# Side-chain substitutions in a minibinder against a DUF3846 protein

The target was a DUF3846 domain-containing protein from Rhizobium fredii.

Target sequence: MRGKMTVLKADGSIEVHEILKHGRFEWLTEAIGGPYQIVPYFETFNGEPCIAFCHEEGKLLGLPTNVLANGLWTLFPNYDFLVGPVVIVQGDKAFMRGM

Starting binder sequence: SEEKKREMAEEMIEVIEEIKEIIKKLEELAAKGDKEGQRLLARGLRYLSEAENKVKNSKEVEERLVKNQLLDLKFKRARLQRKYEKAKKKLEKQ

Predicted structure:
């Protein structure tokens, strides 16, 4: 019914947050710790469609490798890896349309 | 399909033009010495450069990646616009 953000932290911890009507993009920015980008080929989570985000400059900032998120990121056809928090968004039409 | 990739690349060009308009506004904030405007201008210019390269290379990558790139660019444009509006309002209160 209401959308959710699943935050995969680099230390292996997981937080789940309900997406509220107001401030959703500010919450995403806070969870990521800065400007974010889409993780390509990260399109399902727990069998449901999703959009995943990570810090757009995480490697330049030296953020730690996210072992949990990398274990989920199996369809990317090129070599790459995820660093810092990864936020998985599900069930929110604005996010699914790129608002 | 190649037709869908072309349509998405054309849509990316439209988003690029929107980003260019935001950049013109950021140039105005930066010219007034606003530090957030200066940071956002640099970010917007980077987004523009990245997006132009992705449009150029769109025929060489699969449709799924072009779709992800278009969506990512839309988020970047929207976020840049929101940050500009916040910076402009903060400056106007001074």
């Amino acid at each position: 019914m209401r959308g959710k953000m699943t935050v995969l932290k680099a230390d292996g911890s997981i937080e789940v947050h309900e997406i509220l009507k107001h401030g959703r993009f500010e919450w995403l920015t806070e969870a990521i710790g800065g400007p974010y980008q889409i993780v390509p080929y990260f399109e399902t989570f727990n069998g449901e469609p999703c959009i995943a985000f990570c810090h757009e400059e995480g490697k330049l900032l030296g953020l730690p490798t996210n072992v949990l998120a990398n274990g989920l990121w199996t369809l990317f056809p090129n070599y790459d890896f995820l660093v810092g928090p990864v936020v998985i968004v599900q069930g929110d039409k604005a996010f699914m349309r790129g608002m | 399909s190649e037709e869908k990739k072309r349509e998405m690349a054309e849509e990316m060009i439209e988003v690029i033009e929107e980003i260019k308009e935001i950049i013109k506004k950021l140039e105005e904030l930066a010219a007034k010495g606003d530090k957030e405007g200066q940071r956002l201008l640099a970010r917007g210019l980077r987004y523009l450069s990245e997006a132009e390269n992705k449009v150029k290379n769109s025929k060489e990558v699969e449709e799924r990646l072009v779709k992800n790139q278009l969506l990512d660019l839309k988020f970047k444009r929207a976020r840049l616009q929101r940050k500009y509006e916040k910076a402009k309002k903060k400056l106007e209160k001074q």

All structures and binding effects here were computed rather than measured, and could be mistaken.

## 1. L71R

With L71R, predicted binding weakened relative to the template, the best design so far, at this point the starting binder. In binder helix 3, L71 had packed against target I38. Arginine kept that contact, reached target I51 and hydrogen-bonded to the target's M96 backbone. Placing a charge beside two isoleucines may have cost more than those additions returned.

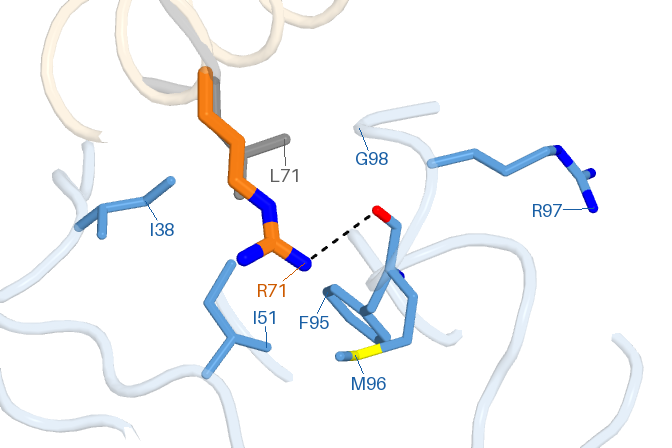
L71R near target I38, I51 and M96, with the old side chain gray, the new one orange and target residues blue. Each close-up shows one of several predicted models, with close polar atoms joined by dashes; the text counts only contacts that most of the models share.

## 2. L71M

Against the template, L71M was predicted to roughly tie on binding, so leucine stayed. Methionine also touched target I38 and I51. As in candidate 1, binder R79 traded its hydrogen bond to target T29 for one to the Y36 backbone and a salt bridge with E56. That shared shift suggests the two candidates were separated by position 71 itself, where a hydrophobic side chain fared better.

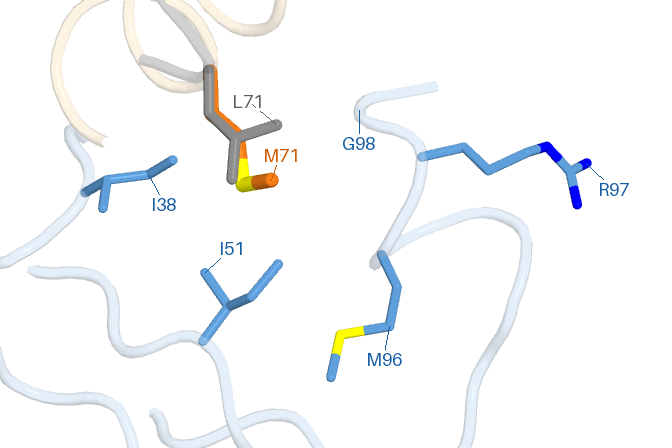
L71M near target I38 and I51.

## 3. Y47R and N68Q

Owing to Y47R and N68Q together, the modelled complex weakened greatly. Binder Y47, in helix 2, had packed against and hydrogen-bonded to target E56, while N68, in helix 3, had touched target P40 and hydrogen-bonded to E43. No reliable binding arrangement emerged, so neither substitution could be singled out.

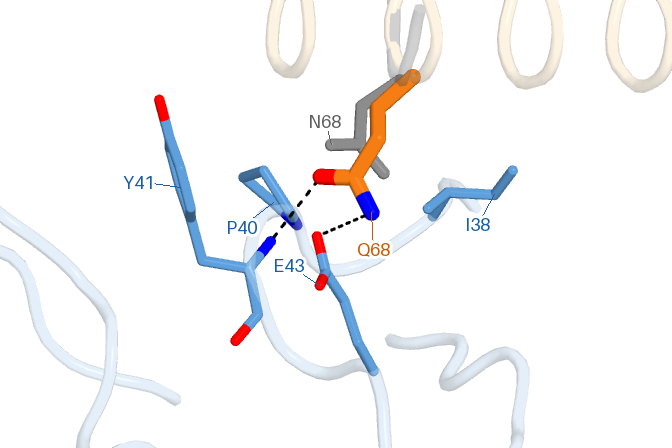
N68Q near target P40, Y41 and E43.

## 4. E62I and D72P

The E62I and D72P substitutions severely compromised predicted affinity, leaving the binder's placement uncertain. Binder E62, in a loop, had hydrogen-bonded to target Y41, and D72 to the target's I38 backbone. Neither new side chain could form such bonds, and proline may also have distorted helix 3.

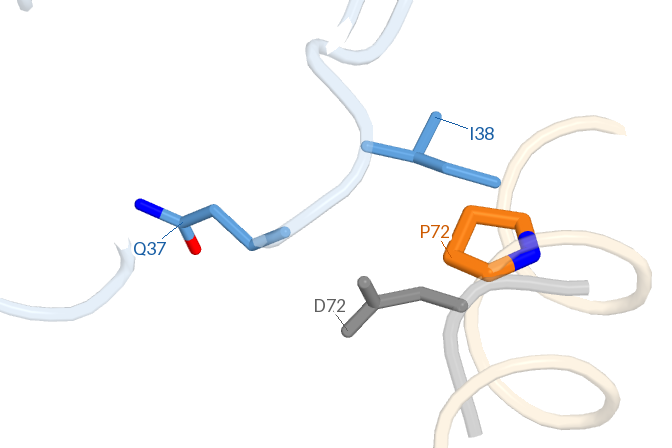
D72P near target Q37 and I38.

## 5. R64A and F75Y

With R64A and F75Y, predicted binding was far weaker than the template's, and the model settled on no trustworthy complex. Both sites lay in binder helix 3. Alanine could not replace R64's salt bridge to target E43, while tyrosine added a hydroxyl where F75 had nestled among target I38, F53, F95 and G98. Either could have contributed.

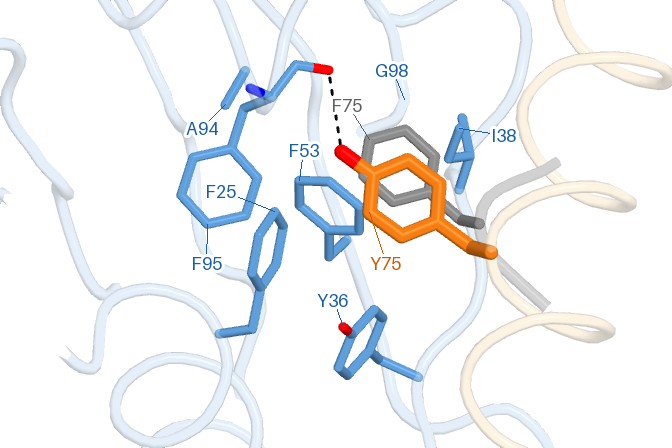
F75Y near target I38, F53, F95 and G98.

## 6. R43K and E62W

Against the template, R43K with E62W was expected to lose heavily on binding. Binder R43, in helix 2, had rested on target P35, and E62 on target Y41. Lysine preserved the charge, whereas tryptophan replaced an acid with a bulky ring. Without a dependable structure, the cause remained open.

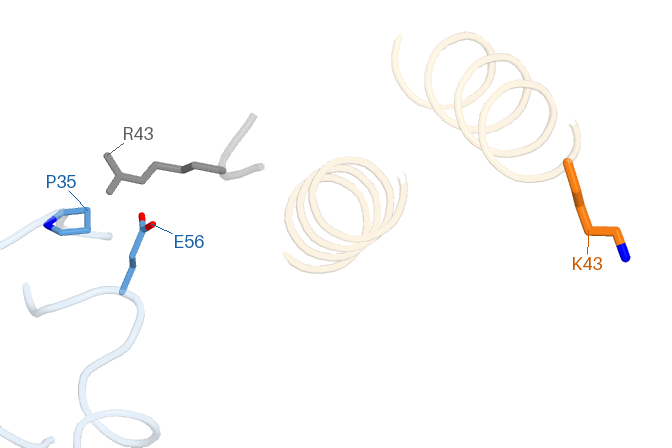
R43K near target P35 and E56, with the variant laid onto the template's pose.

## 7. K32L and F75W

Owing to K32L and F75W together, the modelled complex strengthened, and this candidate became the template. Binder position 32, in helix 1, made no consistent target contact before or after. W75 kept phenylalanine's partners, added target F25, L28, Y36, I51, M96 and R97, and hydrogen-bonded to the M96 backbone. Binder R79 and R82 lost hydrogen bonds to target T29 and the M99 backbone, respectively. Fuller packing in this hydrophobic pocket plausibly helped, although F75W was never tested alone.

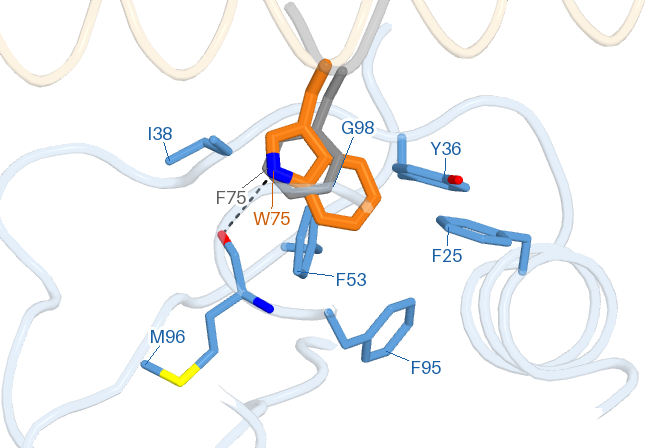
F75W near target F25, Y36, I38, F53, F95 and M96.

## 8. L65F and D72E

The L65F and D72E substitutions sharply reduced predicted affinity, and no convincing complex formed. Binder L65, early in helix 3, had leaned on target Y41, and D72 had bonded to the target's I38 backbone. Both replacements kept the general chemistry but were larger, so fit may have mattered at either site.

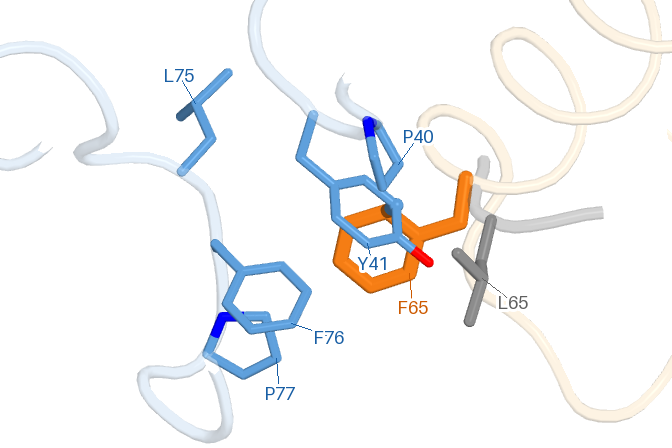
L65F near target P40 and Y41.

## 9. R64K

With R64K, predicted binding weakened relative to the template. Like arginine, the binder's lysine packed against target Y41 and formed a salt bridge with E43, which it also packed against. The contacts did not explain the loss, though arginine's flat guanidinium group may suit an aromatic neighbor better.

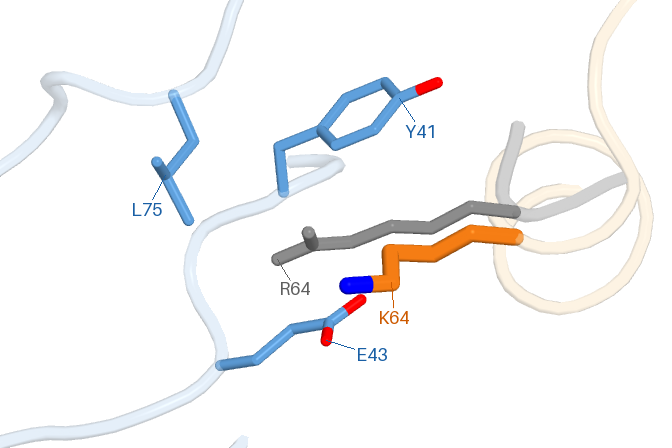
R64K near target Y41 and E43.

## 10. N68F

Against the template, N68F was predicted to win on binding, and it was carried forward. Binder N68 had touched target P40 and hydrogen-bonded to E43 and the Y41 backbone. Phenylalanine gave up both bonds but packed against all three residues, while binder W75 lost touch with target I51. Covering this target loop with a ring was apparently worth more than asparagine's hydrogen bonds.

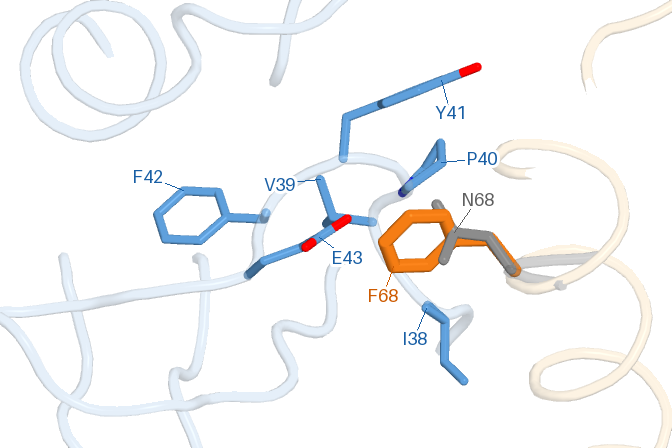
N68F near target P40, Y41 and E43.

## 11. L65P

Owing to L65P, the modelled complex weakened. Unlike leucine, proline only grazed target Y41, and binder E62 lost both its packing and its hydrogen bond there. New contacts elsewhere, including a salt bridge from binder K67 to target E43, did not compensate. Proline probably disturbed how the start of helix 3 met Y41.

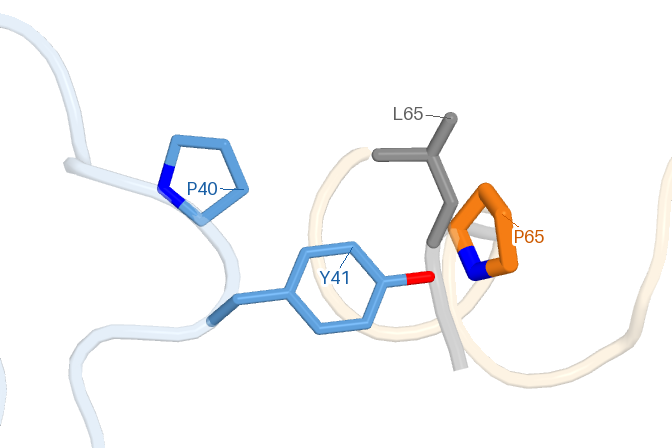
L65P near target P40 and Y41.

## 12. R43L

The R43L substitution greatly compromised predicted affinity. Leucine lost arginine's packing against target P35 and merely brushed E56. Binder R79 also lost its bonds to target E56 and the Y36 backbone, and W75 its packing against target M96. A long, positive side chain may be preferred beside this acidic patch, although candidate 6 left unclear whether lysine would serve.

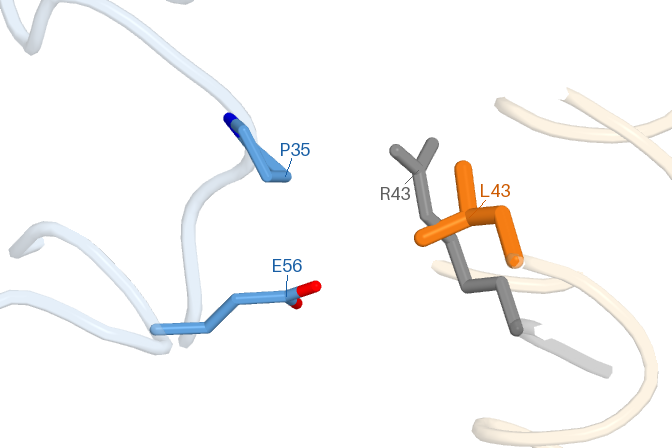
R43L near target P35 and E56.

## 13. L65F and F68M

With L65F and F68M, predicted binding fell far below the template's, with no reliable placement of the binder. Both positions had packed against target Y41, and the pair effectively moved the aromatic ring one helical turn earlier. L65F had now appeared in two large losses, though never alone.

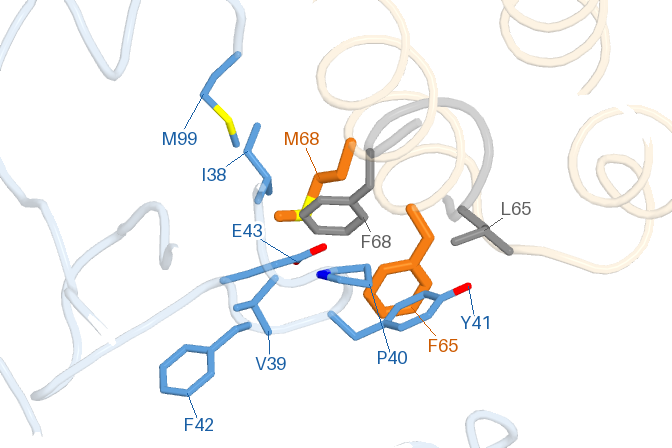
F68M and L65F near target P40, Y41 and E43.

## 14. R64F and K76Y

Against the template, R64F with K76Y was expected to lose badly on binding, and the resulting structure was too uncertain to read. Binder K76, in helix 3, had only skimmed target Q37 and E56. Removing R64's salt bridge to target E43 was the more obvious suspect, but added bulk at 76 could not be excluded.

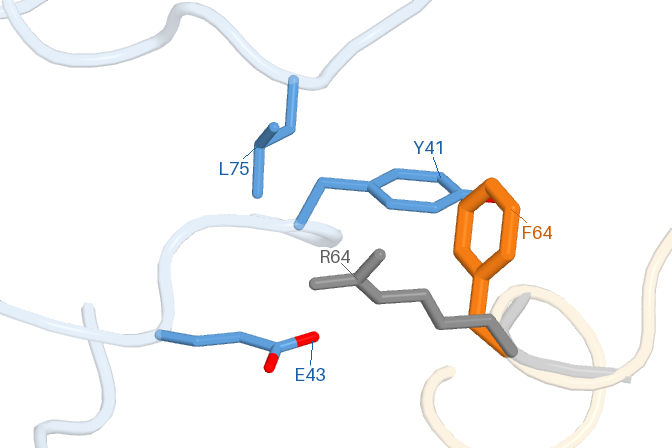
R64F near target Y41 and E43, with the variant laid onto the template's pose.

## 15. Y47F and L71G

Owing to Y47F and L71G together, the modelled complex weakened drastically and lacked a well-defined arrangement. Phenylalanine removed the binder hydroxyl that had bonded to target E56. Glycine removed the side chain that had covered target I38 and I51, and it tends to destabilize helices. Their effects could not be separated.

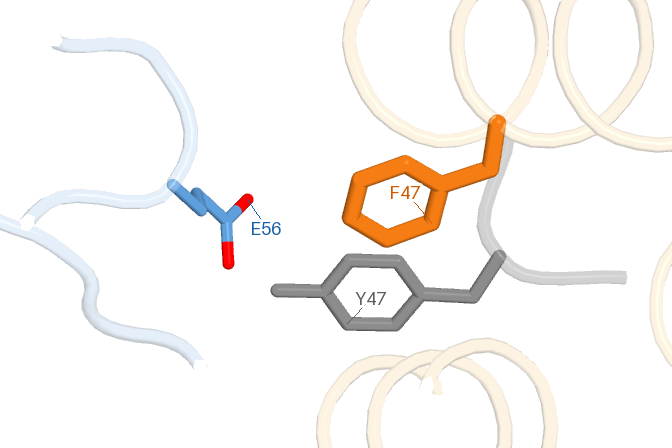
Y47F near target E56.

## 16. F68L and R79E

The F68L and R79E substitutions cut predicted affinity steeply, yielding no credible complex. Leucine removed the binder's ring from target P40, Y41 and E43. In helix 3, R79 had contacted target Y36 and formed a salt bridge with E56, so reversing its charge may have introduced repulsion.

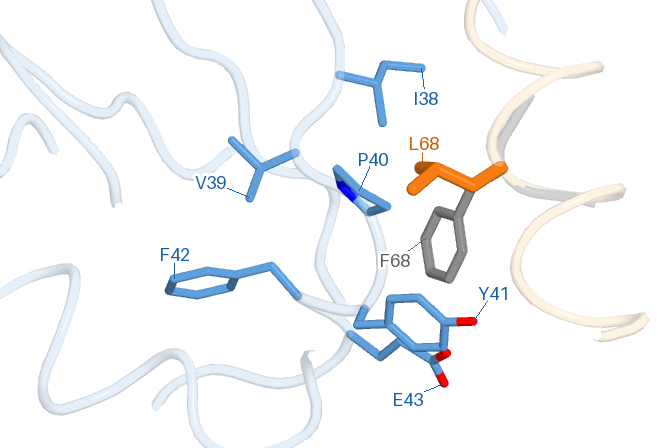
F68L near target P40, Y41 and E43, with the variant laid onto the template's pose.

## 17. L65K and R82N

With L65K and R82N, predicted binding was much weaker than the template's. Binder K65 scarcely reached target Y41, while N82, farther along helix 3, still touched target F25 as arginine had. Binder W75 lost its packing against target M96 and R97, and its hydrogen bond moved from the M96 backbone to that of F95. Poorer coverage of Y41 and the rearranged pocket may both have mattered.

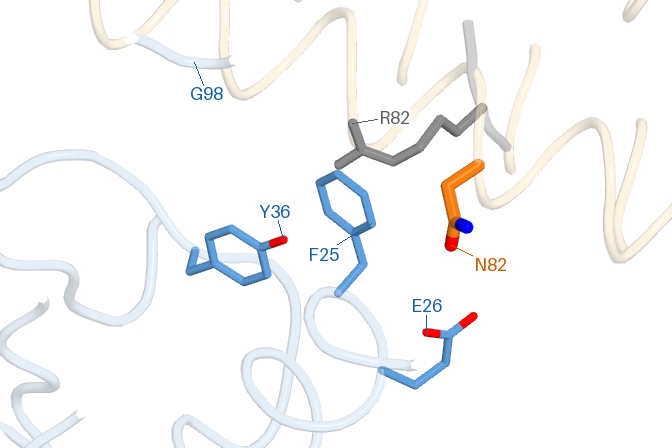
R82N near target F25 and Y36.

## 18. F68Y and W75T

Against the template, F68Y with W75T was predicted to win on binding by a wide margin, and it became the template. Binder Y68 kept the ring's packing against target P40, Y41 and E43 and added a hydrogen bond to E43.

Binder T75 gave up most of tryptophan's contacts, packing only against target Y36 and forming a backbone-to-backbone hydrogen bond with G98. Binder L71, K74 and A78 gained contacts with target R97, G98 and M99, respectively, while R79 lost its bonds to target E56 and the Y36 backbone. The smaller residue may have let the target's C-terminal end settle along helix 3, but neither substitution could be credited alone.

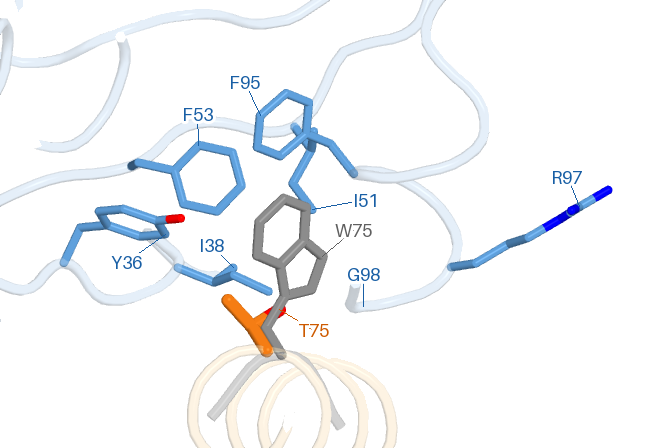
W75T near target Y36, I38, F53, F95 and G98.

## The best design

Candidate 18 was the best overall, with a confidently modelled interface and far stronger predicted binding than the starting binder. Its net substitutions were K32L, N68Y and F75T.

Final binder sequence: SEEKKREMAEEMIEVIEEIKEIIKKLEELAALGDKEGQRLLARGLRYLSEAENKVKNSKEVEERLVKYQLLDLKTKRARLQRKYEKAKKKLEKQ

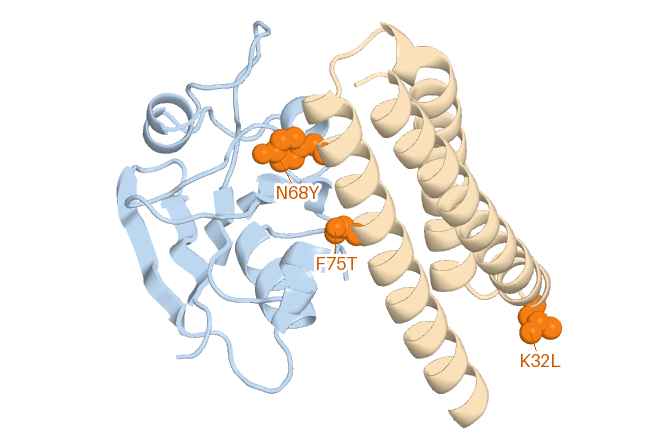
The whole final complex, with the target pale blue, the binder pale orange and side chains that differ from the start as orange spheres.

## What the predictions favored

Binder helix 3 carried most of the interface. Against the target's P40, Y41 and E43, the predictions favored an aromatic ring at binder position 68, arginine at 64 and leucine at 65. The best design used Y68 and retained E62's hydrogen bond to target Y41. Beside target I38 and I51, position 71 suited leucine or methionine.

Position 75 did not demand a large hydrophobic side chain: tryptophan featured in one gain, and threonine, paired with Y68, in a larger one. Helix 2 favored arginine over leucine at 43, by target P35. The best design also kept R46 and Y47 against target E56, D72 on the target's I38 backbone, and R79 and R82 around target Y36, although none was tested alone.

The clearest things to avoid were leucine at 43, lysine at 64, proline at 65 and arginine at 71. Large predicted losses also accompanied removing the charge at 64, reversing it at 79 or dropping the ring at 68, but only in paired substitutions, so those warnings were less certain.